A nanobody against a bacterial oxidized purine nucleoside triphosphate hydrolase

How does a protein grip a surface where acidic, basic and greasy side chains lie together beside a glycine-rich loop? Covering the greasy patches risks burying charges, and every polar group that loses its water needs a new partner. That was the problem posed by this site on a bacterial oxidized purine nucleoside triphosphate hydrolase. Every structure and binding outcome here was computed, and none was measured.

The target: MKIDWERWVPKDRAVLTFIRCAGRLLLIVKKRGLGQGKVNAPGGRIEASETPEQAAVRETREEVGLTPAGLRAAGCLDFAFADGYSLSCRVFTADGFSGVLTETDEAAPFWCAETDIPYDRMWADDRLWIPLMLDGKGFEGRFIFDGDRMLWHRLTITRQ

The starting nanobody: QVQLQESGGGLVQAGGSLRLSCAASGSTSSIAITGWYRQAPGKEREFVAGISSSGFTNYADSVKGRFTISRDNDTVYLQMNSLKPEDTAVYYCAAISPRNRGDRDEADYWGQGTQVTVSS

Predicted structure:
């Protein structure tokens, strides 16, 4: 499978937001259903009328009840799938927040030490780029997937 | 886009078996996990079983040992053995993608459902 990444245009766009506080990262674990036990950061699809920053704020509020503060763009992840589907995800960090942390029926938020991230319960690409994010580097990840199996990847540091 | 189509529902006596099928079409390589939910009249929809594209399976406690989920390419099967009247429900095929996990819905894609009725 060959992708012309220079002219690549994603079918969908999404965000992920990592709130960092005192050496900890706010993550969520899915409590039930198909993805039960999977760990991710707050995130979701960007709506047609939103900027990526607006989507990051909205999704974080909806999923964990918090409004992120000090939002910064950390990187971009481009996912191509073997059948031609594609998704581009903007990654943000936040150095603060307001609101009251809220557990839902679907997901439980938890603070995770940045030195003890449960990559085995996360999607396959996360272990590749999260360390760059935590080290304050800008990054661009390009990935080819078949379902939950990563077939190929390339990471580029875009800001030292 | 992903479309999910269920088949194989029907009427069966207690102790019997049924095999449900879920055929996926469209952007199926974007599916990370496919599985089944069910909803009895007047009750909340509940998870039944799921299978990832890499083969990991997960089952609700109420069906362990009786139901088996499997997949063959873009088709996911639910073999239901030792059926009980409490298994009567509409069974829905459902799927999630790797990067759309922040949605409050239990799944990103849903089928229309297939009725399973277990008579006592």

Numbering runs sequentially along each chain, with no antibody scheme. A script chose the swaps, always in the binder, and each design was compared with the parent, the best sequence up to that point. At the start, the binder's CDR1 lay near target F81 and D83, its CDR2 hydrogen-bonded to target D148, and its I33, Y37, F47 and I96 gathered around target L34.

1. On a quick pass, G35R+I96A seemed to hurt predicted binding badly. Binder G35 had grazed target L34, and I96 had rested against it. The design had no reliable pose, but a long, charged arginine may have been hard to fit beside that leucine. The start remained the parent.

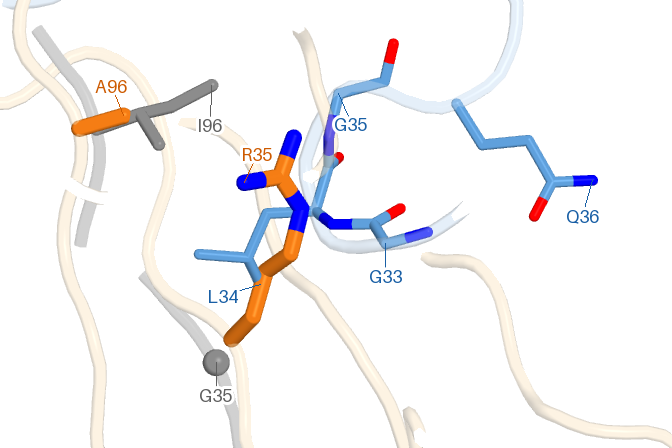
G35R+I96A overlaid on the parent's pose near target L34 and Q36, with old side chains gray, new ones orange and target residues blue. Dashes in these pictures mark polar contacts in a single prediction; only those that persist from model to model count as bonds in the text.

2. Against the parent, G26K+A94F likely lost on binding, by a wide margin. Binder G26 had only brushed target D83, and A94 target L34. Both small residues became bulky, so crowding was plausible, though no trustworthy complex emerged to show it. Neither swap was kept.

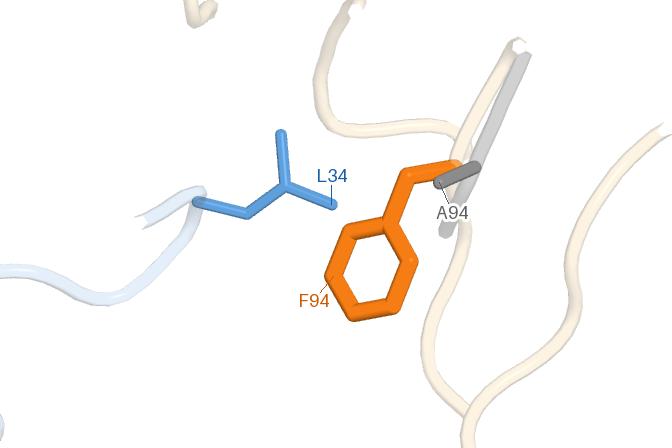
A94F overlaid on the parent's pose beside target L34.

3. Consider S30D+N100S+Y109W, which tended to worsen modelled binding. Binder S30 had lain against target F81 and Y85, N100 had skimmed target R45, and Y109 had no regular partner. An aspartate near target D83 might have been repelled, but the pose was uncertain, and the design was dropped.

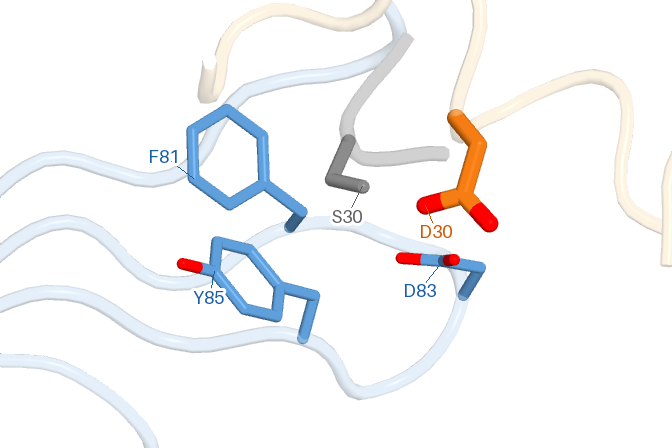
S30D with target F81, D83 and Y85.

4. Incorporating S29Y+I96L+N100I left predicted affinity about the same. Binder Y29 lost the serine's hydrogen bonds to target D83 but leaned on target A82 and D146. L96 still met target L34, and I100 reached target G44, R45 and L87. Gains and losses apparently cancelled, and the parent stayed.

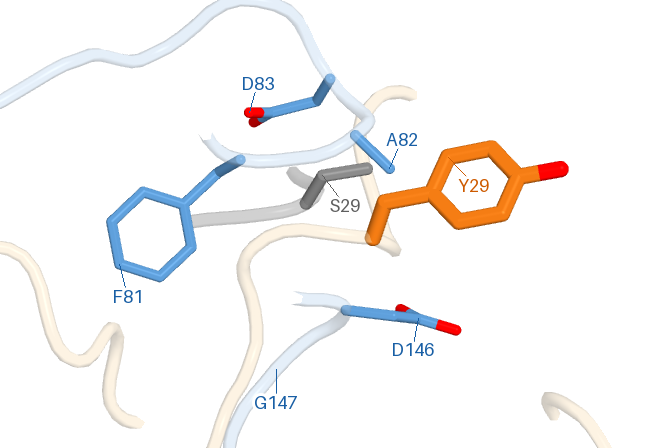
S29Y with target A82, D83, D146 and G147.

5. Following S29G+S30L+S54D, computed binding to the target was reduced. The binder's hydroxyls at 29 and 54 had bonded to target D83 and D148, while S30 had touched the target's aromatic rings. No pose was dependable, but losing those hydroxyls and setting acid against acid at 54 could explain it. The design was discarded.

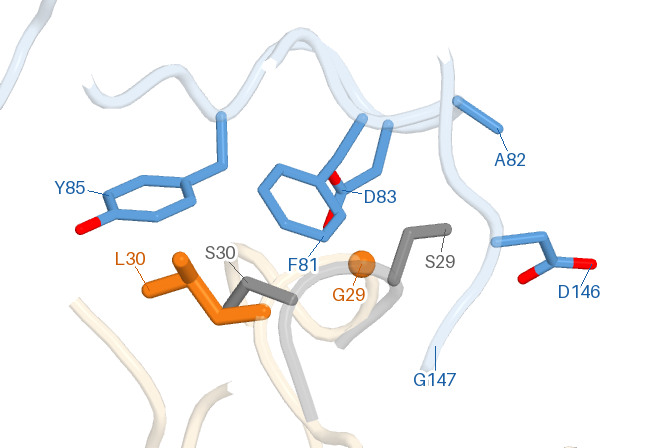
S29G+S30L overlaid on the parent's pose near target F81, D83 and Y85.

6. At first look, G26Y+I31M seemed to hurt predicted binding. Binder G26 had made only glancing contact with target D83, and I31 with target G147 and D148. Those contacts did not explain the loss, and the new pose was unresolved. The parent stood.

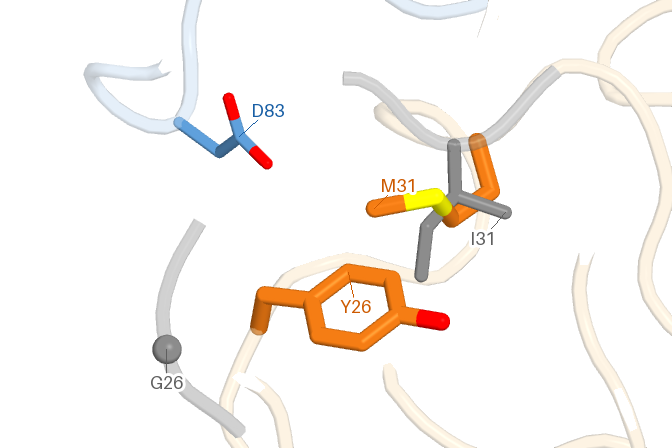
G26Y+I31M with target D83.

7. Set against the parent, G50Q+I96A likely won on binding. Where binder G50 had grazed target L34, glutamine hydrogen-bonded to the backbone of target G35 and Q36, a natural role for an amide. A96 still touched target L34, and the pose shifted. Credit could not be divided, but the return of I96A cast suspicion on G35R in design 1. This became the parent.

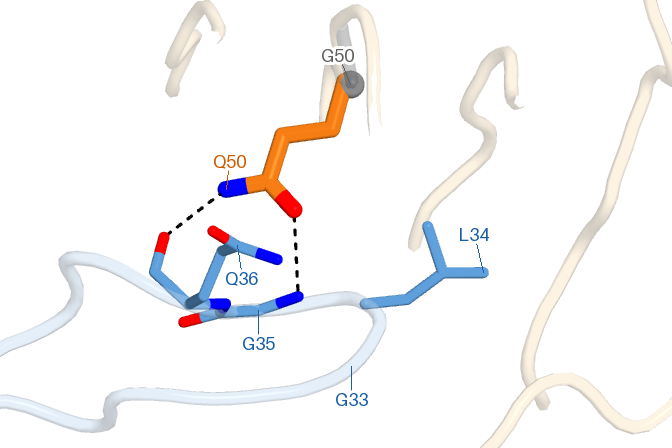
G50Q near target G35 and Q36, with the old binder overlaid on the new pose.

8. Take I33M+S54Y, which tended to worsen modelled binding sharply. Binder I33 had pressed on target L34, while S54 had held target D148 through both backbone and side chain. The complex could not be placed with confidence; perhaps tyrosine overfilled a snug polar spot. Both swaps were dropped.

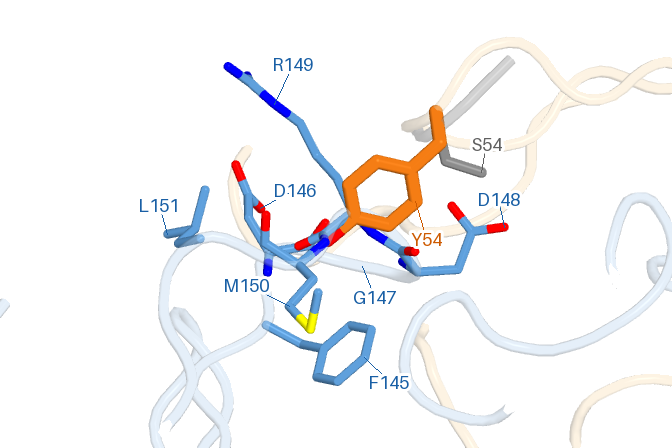
S54Y overlaid on the parent's pose near target D148 and R149.

9. Incorporating I33L+G35S greatly reduced predicted affinity. Binder I33 and G35 had both bordered target L34, and no credible pose survived. That such modest changes cost so much suggested strict shape requirements there, although neither was tested alone. The parent was retained.

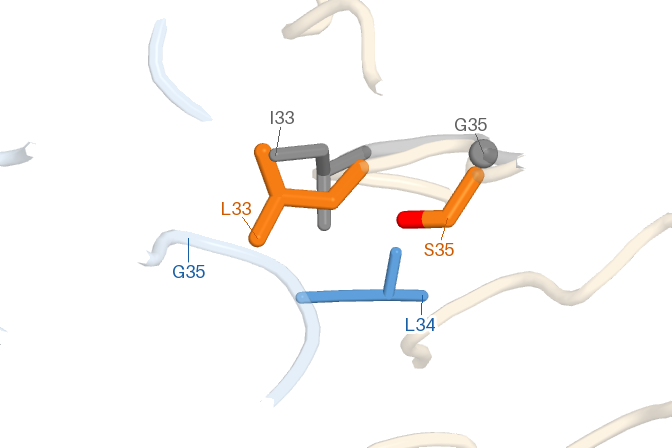
I33L+G35S overlaid on the parent's pose beside target L34 and G35.

10. After F56Y+D105A, computed binding was much reduced. Binder F56 had lain along target G37, K38 and R121, whereas tyrosine merely brushed G37. A105 gained a backbone hydrogen bond to target K30, but binder R99 came close to the like charge of target R45. Losing the ring's contacts may have mattered, and the design was set aside.

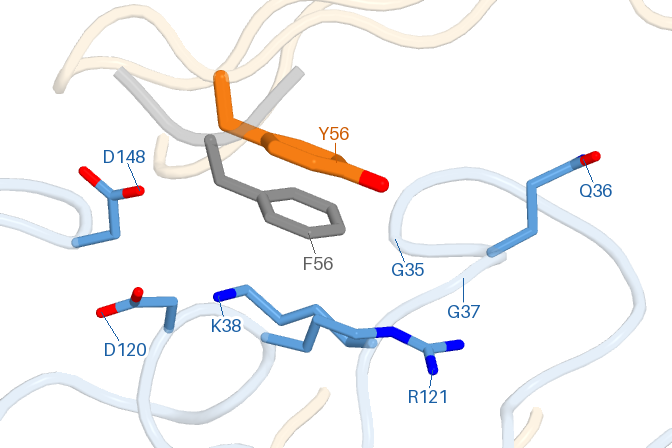
F56Y with target G37, K38 and R121.

11. On a quick pass, S52T+D103K seemed to hurt predicted binding. Binder T52 preserved the serine's hydrogen bond to target D148. Binder D103, however, had formed a salt bridge with target R45, and lysine found no lasting partner. The charge reversal was the likelier cause, and the parent stayed.

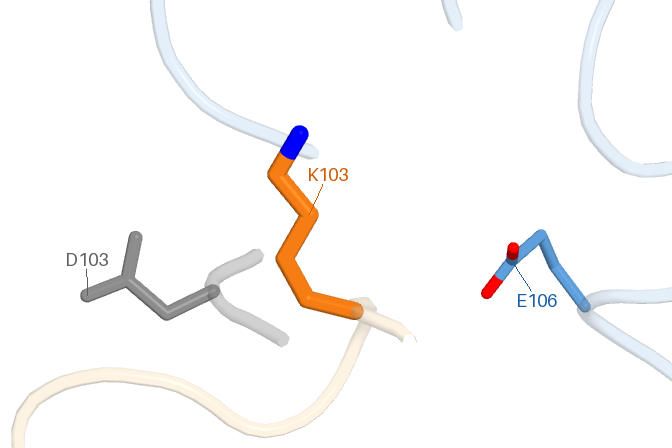
D103K near target E106, with the old binder overlaid on the new pose.

12. Against the parent, S29F+A32L+P98H likely lost heavily on binding. Binder A32 had rested on target G147, S29 had skimmed target D83 and its surroundings, and P98 had no stable contact. Added bulk or a loosened CDR3 might have been responsible, but no reliable pose was available. None was kept.

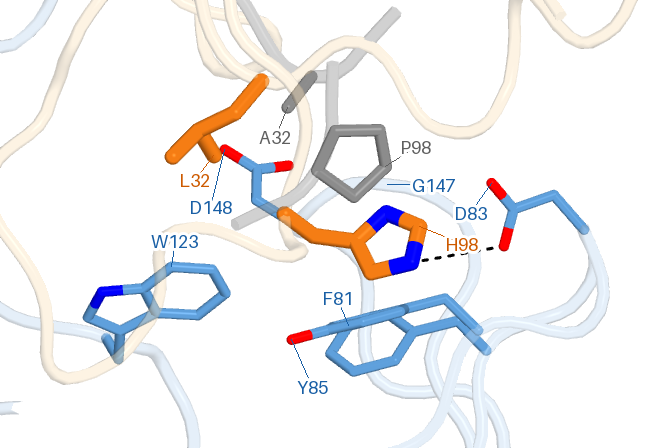
A32L+P98H overlaid on the parent's pose near target F81, W123 and G147.

13. Consider S30Y+A32N, which tended to worsen modelled binding severely. Binder S30 had sat against target D83, and A32 against target G147. The pose was again unclear, though the earlier losses involving these positions also fitted a shortage of room. The parent held.

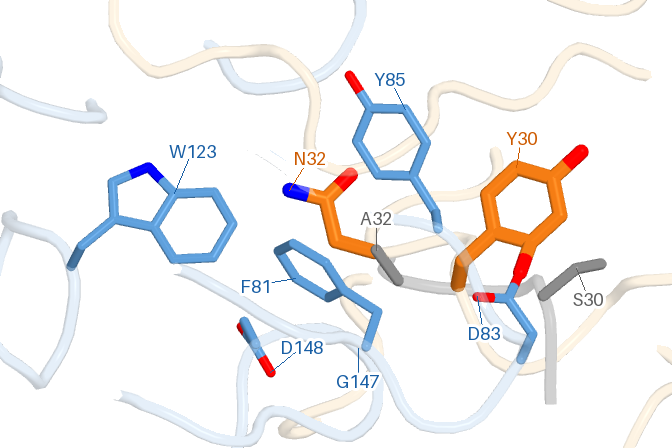
S30Y+A32N with target D83, Y85 and G147.

14. Incorporating N100S+G102F+D105Q boosted predicted affinity. Binder G102 had scarcely reached target G44, but phenylalanine settled among target A14, L16, L87 and C89. S100 traded contact with target L87 for a backbone hydrogen bond to target K30, and Q105 remained peripheral. Filling a hydrophobic pocket was the most appealing explanation, though no design isolated it. This became the parent.

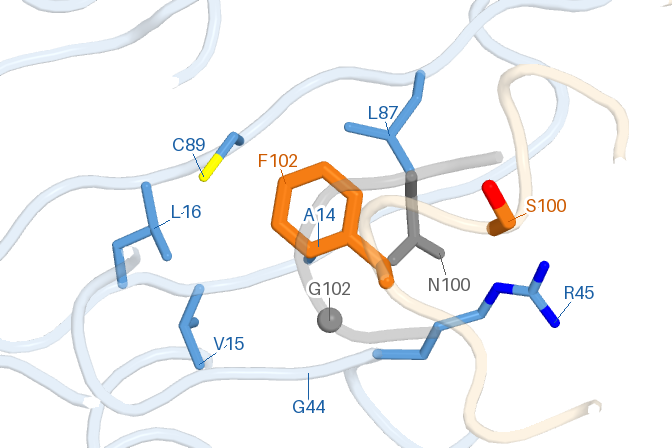
N100S+G102F with target A14, L16, L87 and C89.

15. Following S54K+R99V, computed binding was greatly reduced. Binder S54 had hydrogen-bonded to target D148, and R99 had paired with target D83 while touching Y85. No dependable pose remained. Valine could not make that salt bridge, and lysine, despite the nearby acid, may have been too long. The design was dropped.

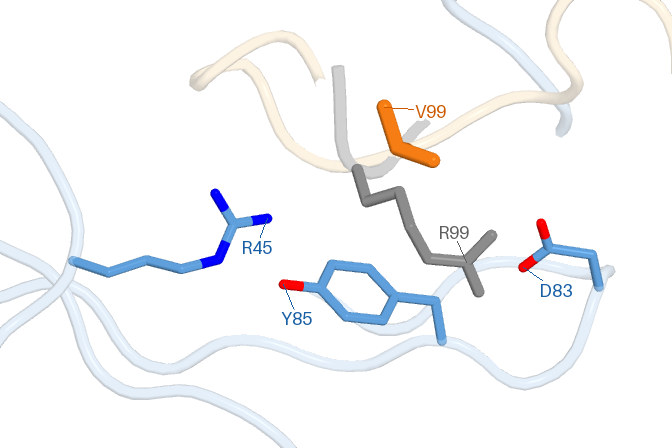
R99V with target R45, D83 and Y85.

16. At first look, S54G+F56L seemed to hurt predicted binding badly. Binder G54 kept the backbone bond to target D148 but lacked the hydroxyl's bond. L56 gave up the ring's contacts with target G37 and K38, and the bridge from binder R99 to target D83 also vanished. CDR2 seemed to depend on a close fit, and the parent stayed.

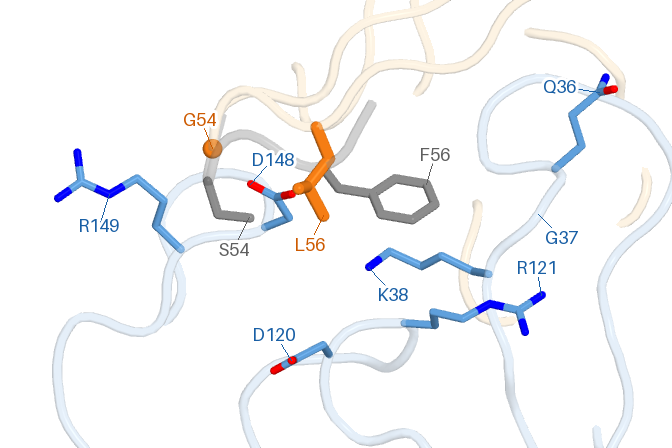
S54G+F56L with target G37, K38, D148 and R149.

17. Compared with the parent, Q50G+Q105D likely won on binding. Both swaps restored starting residues. Binder G50 surrendered the glutamine's hydrogen bonds, while D105 formed a salt bridge with target K30 and a backbone bond with target L34. The same aspartate had made little contact before design 14, so its role apparently depended on the rest of the binder. This became the parent.

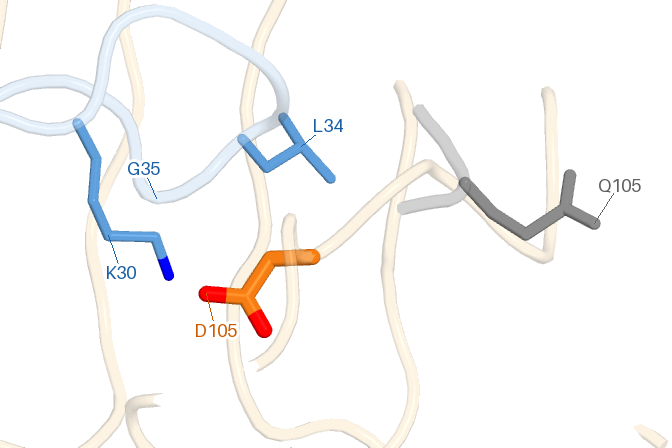
Q105D near target K30, L34 and G35, with the old binder overlaid on the new pose.

18. Take S53N+R101Y, which tended to worsen modelled binding. Binder N53 kept the backbone bond to target D148 and added a hydrogen bond to target D146. But R101 had bonded to target N40 and formed salt bridges with target D125 and D126. Tyrosine still touched target W123 yet replaced none of those bonds, which probably outweighed the gain. The parent stood.

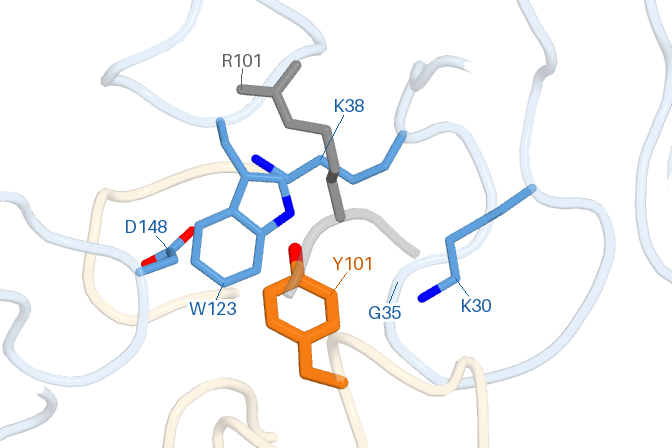
R101Y near target K38, W123 and D148, with the old binder overlaid on the new pose.

The best overall was design 17, which differed from the start only by I96A+N100S+G102F. It was predicted to bind far better, with a confidently modelled interface.

Its sequence: QVQLQESGGGLVQAGGSLRLSCAASGSTSSIAITGWYRQAPGKEREFVAGISSSGFTNYADSVKGRFTISRDNDTVYLQMNSLKPEDTAVYYCAAASPRSRFDRDEADYWGQGTQVTVSS

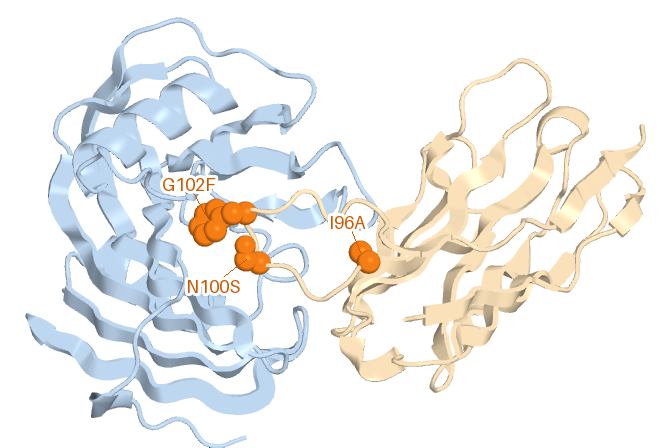
The final complex, with the target pale blue, the binder pale orange and side chains that differ from the start as orange spheres.

So what did this target want? With the caution that swaps always came in groups, the predictions favored a CDR3 that matched both the greasy and the charged parts of the site. They favored a hydrophobic ring at binder 102 against target A14, L16 and L87, arginine at 101 for target D125 and D126, and acids at 103 and 105 for target R45 and K30. Small residues served at binder 96 and 100.

Around target L34, they favored the binder's I33, Y37 and F47, with 35 and 94 left small. At target D148, they favored small hydroxyl-bearing residues at binder 52 to 54, especially serine at 54, with phenylalanine at 56 lying along target G37 and K38. They argued against enlarging binder 26, 30 or 32, disturbing the fit around target L34, or giving up the paired charges of CDR3.